# Shaping a minibinder against dipeptidase E

A methionine, the very first residue of peptidase S51 dipeptidase E, belongs to the site explored here, along with a stretch of strand and the charged face of a helix. Structures and outcomes alike are computed, not measured: each effect reflects how a predicted interface scores.

Target sequence: MTKLVLLSDLPFQPNEELNQRILELLGHDKPSIGYIPSCSDPERKYFEHTVRYYNQLGIENIHYYDLDLEYDPSMFEQILAADAIHLSGGNTFYFLHLLQRRNVQDLLRSYVQEGGMLIGVSAGSILTTPTIEIAGYGKDADENHVGLQDKRALGLVDFDFAPHWDGEEDSLDSLRGYADTVGAKVYACQDGDGIVIDGKVIELYGDVRLIDPRRRGI

Starting 65-residue binder: MEYIDFTDREEARRFIRFLNDNIDDAESIVRYIKEPPPDGGSSDYSVPRFETSEEDYEYYKSLRK

Folding the sequences together gives this model.
């Protein structure tokens, strides 16, 4: 049973149904969240922003696990016991580089296969897909500063995810070009919206747009 | 493509569980529409309206006997 939540940004408001669904999947009163940042956050600025989001949902048990400058390999016993693992936003190429460097992609895949829940935000959502190629596409592309060559990601779904869609039809034309070139379905997602997967069914929360290169046009 | 107006959130969750138990792949897409139900249902619940295939919907209806 696969449990995934793919977010564009943290949905502080207004998507109450999305947040309620996340709470349902977590399954009990005091769930634990293992937070993995895309890069070290020594002042915990981004971590504390994420903690505020979960606190608004009544979740207080959130723990920071660094794959970068504060890396401690003993952390995996604790994080694999969490009710969900949260993959932060940031630079997608650097984040995947860290997953490769620490050999954690298979650990995350096994975690999900064994009933663990992944919650991705922006870059973290892209990591759940087959490749991160989309992160380097378009005007808002992440920079591949580390020169990452192998862009294969977790591959937990069969589509690509485009966060931060501005809601404009013209932006979808650019993504259609990408989808046609790579031969992949793309879900374009605005901030505050998201995709929930609990098994095989894809649940869309908000105006999440599917671009399917096998089904042209309208 | 069928639009389903569920009575409440629990019915929608049963439908999603039914699809997960009875489909072989992730072809079914369920979209939540945030608008309140047009028939004046309970204001305490946003009744989800889903886009789904006619085949999946007919399977679900066959189990409601």
């Amino acid at each position: 049973m696969t449990k995934l939540v793919l977010l564009s940004d943290l949905p502080f408001q207004p998507n109450e149904e999305l947040n309620q669904r996340i709470l349902e999947l977590l399954g009990h009163d005091k769930p634990s969240i293992g937070y993995i940042p895309s890069c070290s956050d020594p002042e915990r600025k981004y971590f504390e922003h994420t903690v505020r989001y979960y606190n608004q949902l009544g979740i207080e048990n959130i723990h920071y696990y660094d794959l970068d400058l504060e890396y401690d390999p003993s952390m995996f016993e604790q994080i694999l016991a969490a009710d969900a693992i949260h993959l932060s936003g940031g630079n997608t190429f650097y984040f995947l580089h860290l997953l490769q460097r620490r050999n954690v992609q298979d650990l995350l895949r096994s975690y999900v296969q064994e009933g663990g829940m992944l919650i991705g935000v922006s870059a973290g959502s892209i990591l759940t897909t087959p490749t991160i190629e989309i992160a380097g596409y378009g005007k808002d592309a992440d920079e591949n500063h580390v020169g990452l060559q192998d862009k294969r990601a977790l591959g937990l779904v069969d589509f690509d995810f485009a966060p931060h869609w501005d809601g404009e039809e013209d932006s979808l034309d650019s993504l259609r070009g990408y989808a046609d070139t790579v031969g992949a379905k793309v879900y374009a997602c605005q901030d505050g919206d998201g995709i929930v997967i609990d098994g095989k069914v894809i649940e869309l929360y908000g105006d999440v747009r599917l671009i399917d290169p096998r089904r042209r046009g309208i | 493509m069928e639009y389903i107006d569920f009575t409440d959130r629990e019915e929608a969750r049963r439908f999603i569980r039914f699809l997960n138990d009875n489909i072989d792949d992730a072809e079914s897409i369920v979209r939540y529409i945030k608008e309140p139900p047009p028939d004046g249902g309970s204001s305490d619940y946003s009744v989800p309206r889903f886009e789904t295939s006619e085949e999946d919907y007919e399977y679900y209806k066959s189990l409601r006997k």

Every mutation is in the binder, and each design is built on the running best and compared with it.

## 1. R9->K/I29->M/R31->F

Binder R9 lies in helix 1, and I29 and R31 in strand 2. Their original contacts are unknown because the starting design cannot be placed reliably. The new design scores about level with the start, which remains the running best.

K9 forms a salt bridge with target E17, while M29 and F31 pair with the target's backbone between K200 and L204. Plausible contacts alone do not ensure a gain.

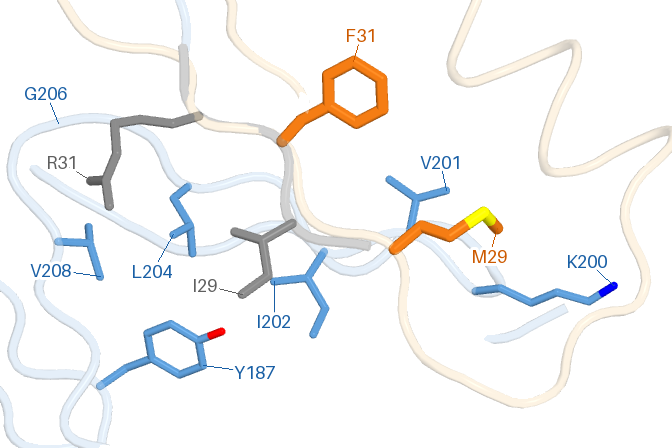
R31->F/I29->M near target V201, I202 and L204, with old side chains gray, new ones orange and target residues blue. These views use one predicted model apiece and draw its polar contacts as dashes; the text follows the consensus of the predictions, so the two can differ.

## 2. D25->I/A26->D/P48->W

Binder D25 and A26 occupy a loop and P48 sits in strand 3, again without known contacts. This design scores far above the start and becomes the running best.

W48 rests against target E17, I25 grazes target K200, and D26 finds no lasting partner. The broad tryptophan ring may supply useful packing, and removing proline may steady the strand, but no mutation can be credited alone.

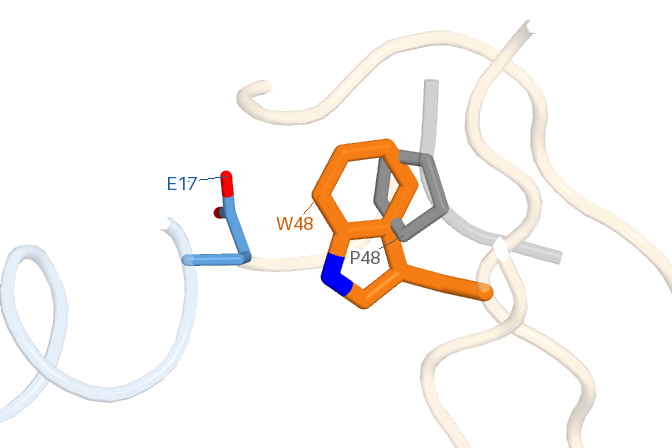
P48->W beside target E17.

## 3. I16->M/I29->R/R31->F

In helix 1, binder I16 contacts target V201 and E203. Binder I29 and R31 lie against target L204, and R31 hydrogen-bonds to the target backbone at G206 and V208. The result scores far below the running best.

No reliable placement emerges. Phenylalanine cannot make arginine's side-chain hydrogen bonds, and a charge at position 29 may suit the neighboring leucine poorly.

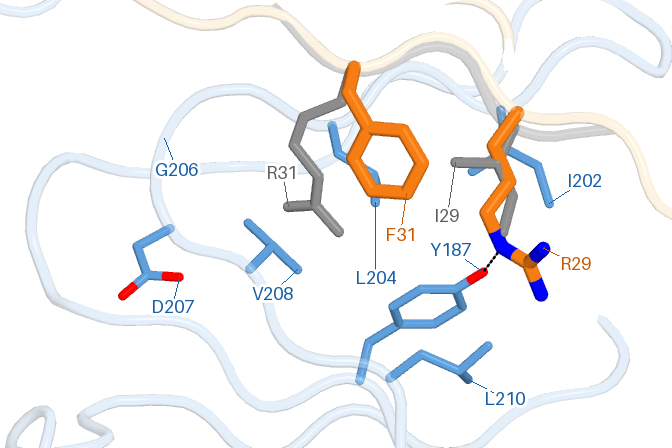
I29->R/R31->F near target L204, G206 and V208.

## 4. R9->K/V30->I/I33->T

Binder R9 forms a salt bridge with target E17. In strand 2, V30 touches target V201 and pairs with the backbone of I202 and L204, while binder I33 has no steady contact. Together the mutations score far below the running best.

K9 reaches target E17 and E24, and I30 keeps the pairing while leaning on target E203. However, binder R13, I16 and L19 lose contacts with target E17, E203 and V201, respectively, suggesting that helix 1 sits less well.

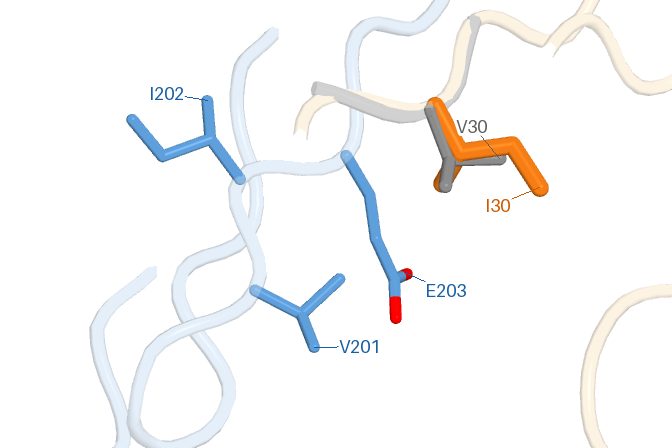
V30->I beside target V201, I202 and E203.

## 5. I23->L

Binder I23, in a loop, only brushes target K200. The design scores about the same as the running best and is set aside.

Leucine makes the same glancing contact, so the branching of this side chain probably matters little.

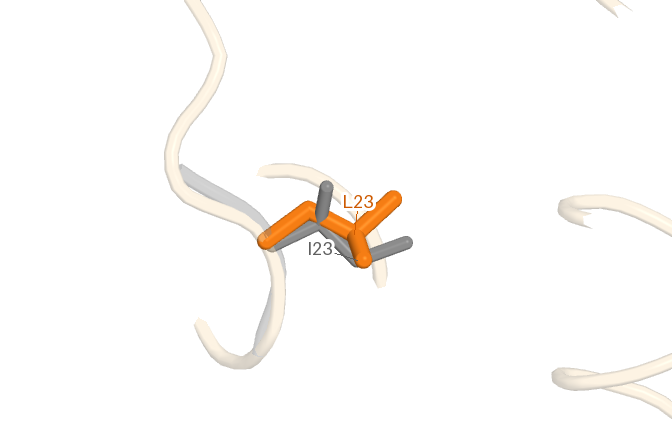
I23->L, with no target residue near enough to draw.

## 6. R17->F/S28->W/W48->I

Binder R17 in helix 1 has no steady partner, S28 in strand 2 pairs with the backbone of target I202, and W48 lies against target E17. This combination scores far below the running best.

The binder's position becomes uncertain. Tryptophan may crowd the paired strands, or isoleucine may fail to replace the ring at position 48.

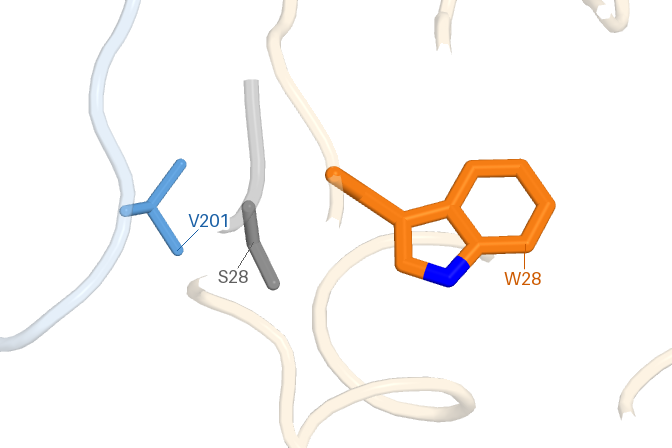
S28->W near target V201.

## 7. S28->V/T52->I/Y59->R

Binder S28 hydrogen-bonds to target I202 through their backbones, whereas T52 in strand 3 and Y59 in helix 2 make no lasting contact. Scoring above the running best, this design replaces it.

V28 preserves the pairing, and I52 and R59 remain unengaged. Binder V30 gains packing with target E203, and binder N20 trades contacts with target G199 and V201 for M1. Valine and isoleucine favor strands, so a steadier fold is one possible explanation.

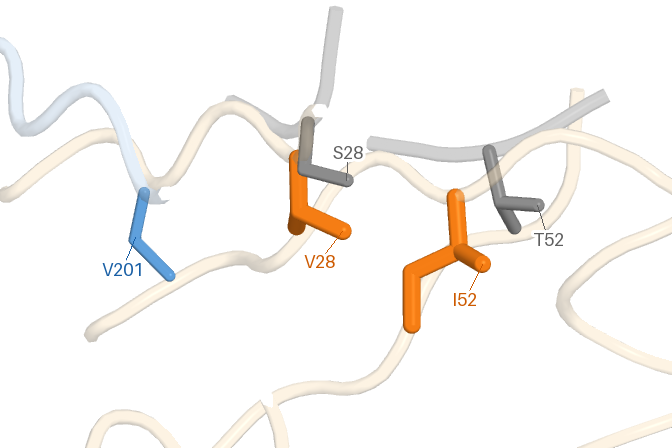
S28->V/T52->I, shown with target V201.

## 8. N20->Y

Binder N20, in helix 1, touches target M1 and hydrogen-bonds to the target backbone at D198 and K200. The mutation scores below the running best.

Tyrosine bonds to that backbone too, including G199, but packs against target V201 instead of M1. Binder R13 exchanges target E17 and E24 for E203, which binder I16 stops touching. The bulkier residue may displace the helix.

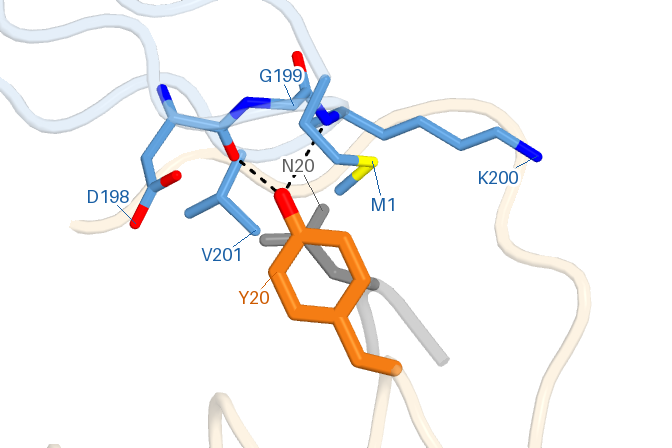
N20->Y among target M1, D198, G199, K200 and V201.

## 9. N20->M/V30->Q/Y32->K

Binder N20 contacts target M1, D198 and K200, and binder V30 pairs with target I202 and L204. In strand 2, Y32 bonds to the backbone of target L204 and nestles against target E17 and Y205. The design scores far below the running best.

It has no dependable pose. Losing the asparagine amide, a strand-favoring valine and an aromatic ring could each contribute.

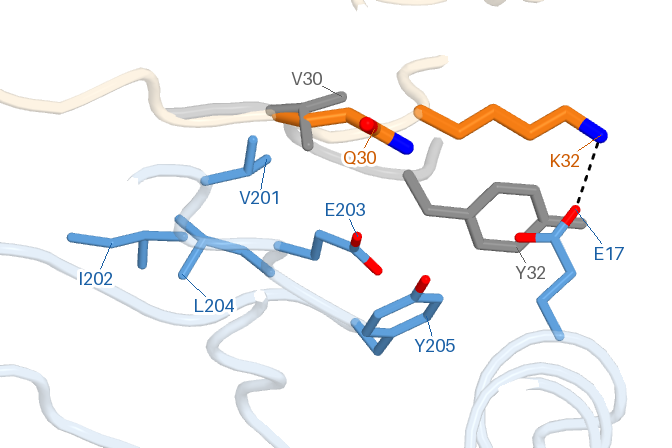
V30->Q/Y32->K near target E17, E203, L204 and Y205.

## 10. L19->I

Binder L19, in helix 1, leans on target V201. This design scores above the running best and is carried forward.

I19 keeps that packing and adds a backbone hydrogen bond to target K200, although binder I16 loses target E203. Branching closer to the backbone may seat this end of the helix more favorably.

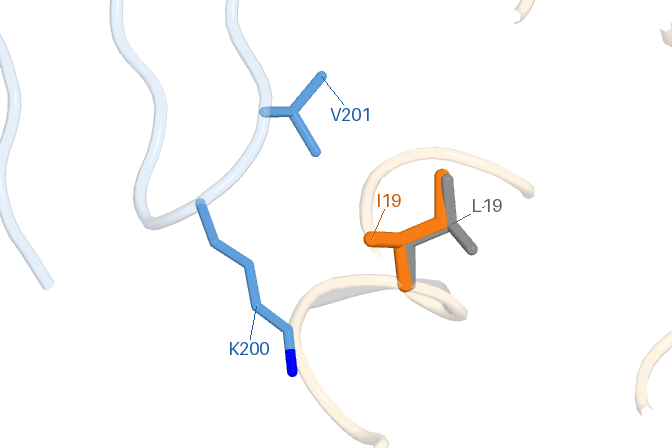
L19->I beside target K200 and V201.

## 11. E27->T/I29->L/R31->Q

The binder's loop residue E27 touches target I202, close to the like charge of target D158. Binder I29 and R31 contact target L204, with R31 also bonding to the backbone of V208. The design scores on a par with the running best, which stays.

T27 retains target I202, L29 spans I202 and L204, and Q31 only skims L204 and G206. Relief of repulsion might offset the lost arginine contacts, or each change may matter little.

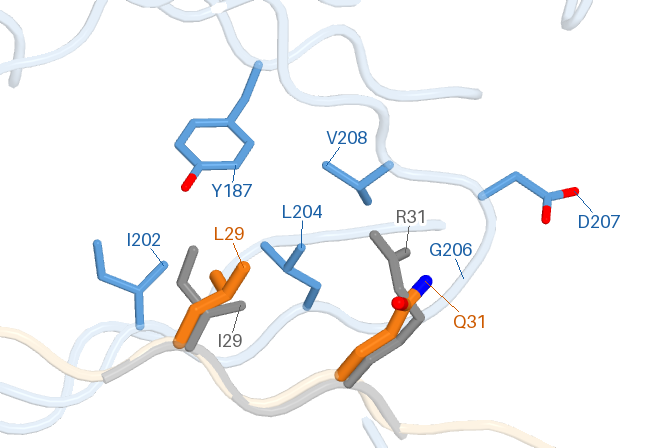
I29->L/R31->Q near target I202, L204, G206 and V208.

## 12. D21->E/I29->L/L63->K

Binder D21 in helix 1 and L63 in helix 2 lack steady partners, while I29 rests on target L204. The result scores roughly even with the running best and is not kept.

L29 adds target I202, binder I16 regains target E203, and E21 and K63 stay unengaged. Either leucine or isoleucine seems adequate for this hydrophobic patch.

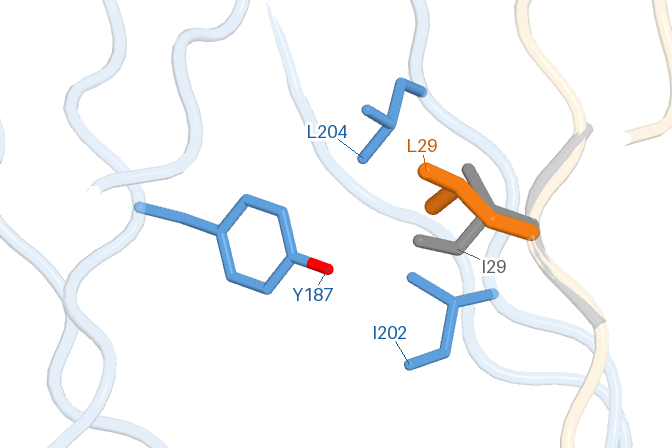
I29->L beside target Y187, I202 and L204.

## 13. I23->L/E27->T/I29->L

Binder I23 grazes target K200, E27 meets target I202 near D158, and I29 contacts target L204. This design scores essentially level, leaving the running best unchanged.

L23 still grazes target K200, T27 keeps I202, and L29 covers I202 and L204. With binder R31 intact this time, removing the charge still brings no gain, suggesting that the repulsion costs little.

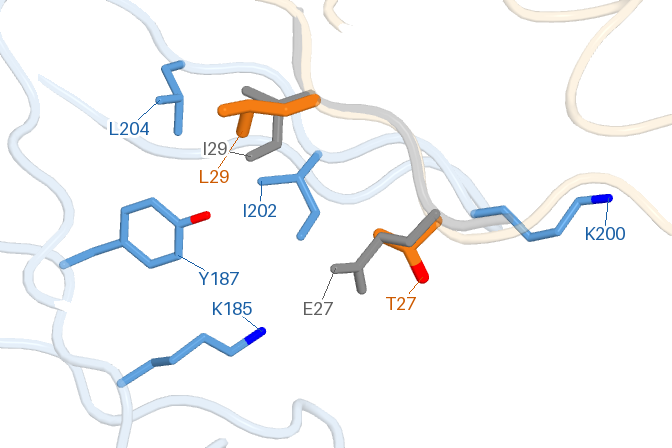
I29->L/E27->T near target K200, I202 and L204.

## 14. I19->Y/I23->E/Y32->M

Binder I19 engages target K200 and V201, I23 brushes K200, and Y32 lies against target E17 and Y205. The combination scores far below the running best.

Y19 hardly reaches its partners, while E23 and M32 keep their predecessors' contacts. Binder R13 loses its salt bridge to target E17, and binder I25 its backbone bond to target K200. A poorly fitting ring at position 19 is a plausible cause, though it is not tested alone.

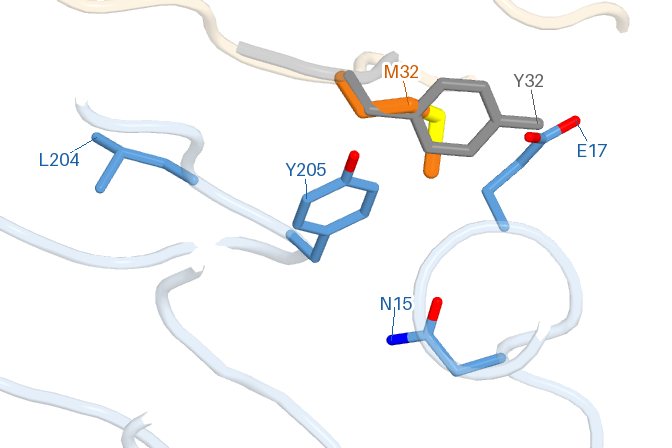
Y32->M near target E17, L204 and Y205.

## 15. N20->D/E27->D/Y32->F

Binder N20 contacts target M1, D198 and K200; E27 touches target I202; and Y32 packs with target E17 and Y205. These mutations score far below the running best.

F32 preserves the tyrosine's contacts, but D27 disengages and D20 keeps only its bond to target K200. Binder R13 swaps target E24 for E203. Aspartate lacks asparagine's side-chain hydrogen-bond donor and brings negative charge near target D198, which may explain part of the drop.

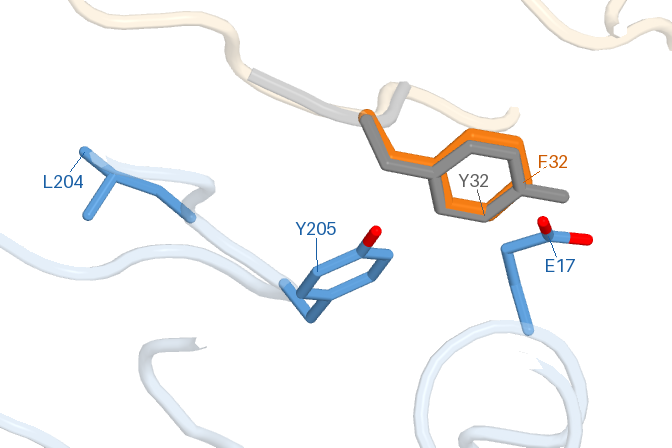
Y32->F beside target E17, L204 and Y205.

## 16. I16->H/N20->A/E27->Y

Binder I16 sits against target V201, N20 bonds to the target backbone at D198 and K200, and E27 contacts target I202. The design scores far below the running best.

No trustworthy placement remains to explain why. Histidine is more polar than isoleucine and alanine has no amide, so helix 1 may lose both packing and hydrogen bonds.

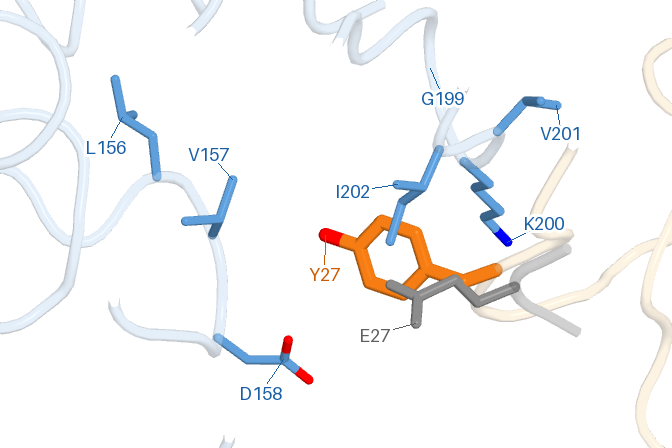
E27->Y near target D158, K200 and I202.

## What this target wants

The overall best is design 10, which scores far above the start and has a confidently predicted interface. It carries D25->I/A26->D/P48->W, S28->V/T52->I/Y59->R and L19->I.

Final sequence: MEYIDFTDREEARRFIRFINDNIDIDEVIVRYIKEPPPDGGSSDYSVWRFEISEEDYERYKSLRK

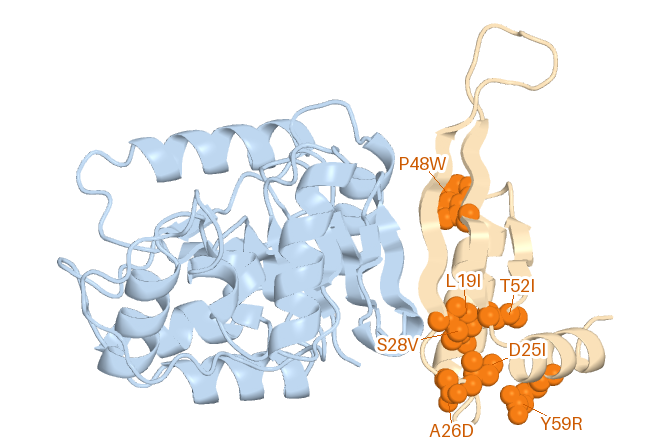
The final complex, with the target pale blue, the binder pale orange and side chains that differ from the start as orange spheres.

The predictions favor a binder strand whose V28, V30 and Y32 pair with the target backbone from K200 to L204. They accept isoleucine or leucine at binder position 29, over target L204. At the target's helix, the best design lays aromatic Y32 and W48 against E17, with binder R9 and R13 forming salt bridges to E17 and R13 also reaching target E24.

Along binder helix 1, the predictions favor aliphatic side chains at positions 16 and 19 against target V201. Single mutations give the firmest lessons: isoleucine over leucine at 19, and asparagine over tyrosine at 20.

More tentatively, since these changes come in groups, the predictions argue against bulky rings at binder positions 19 and 28, charges at 20, 29 and 32, and replacing V30 or W48. Even conservative mutations deserve caution when they pull binder R13 away from target E17 or E24.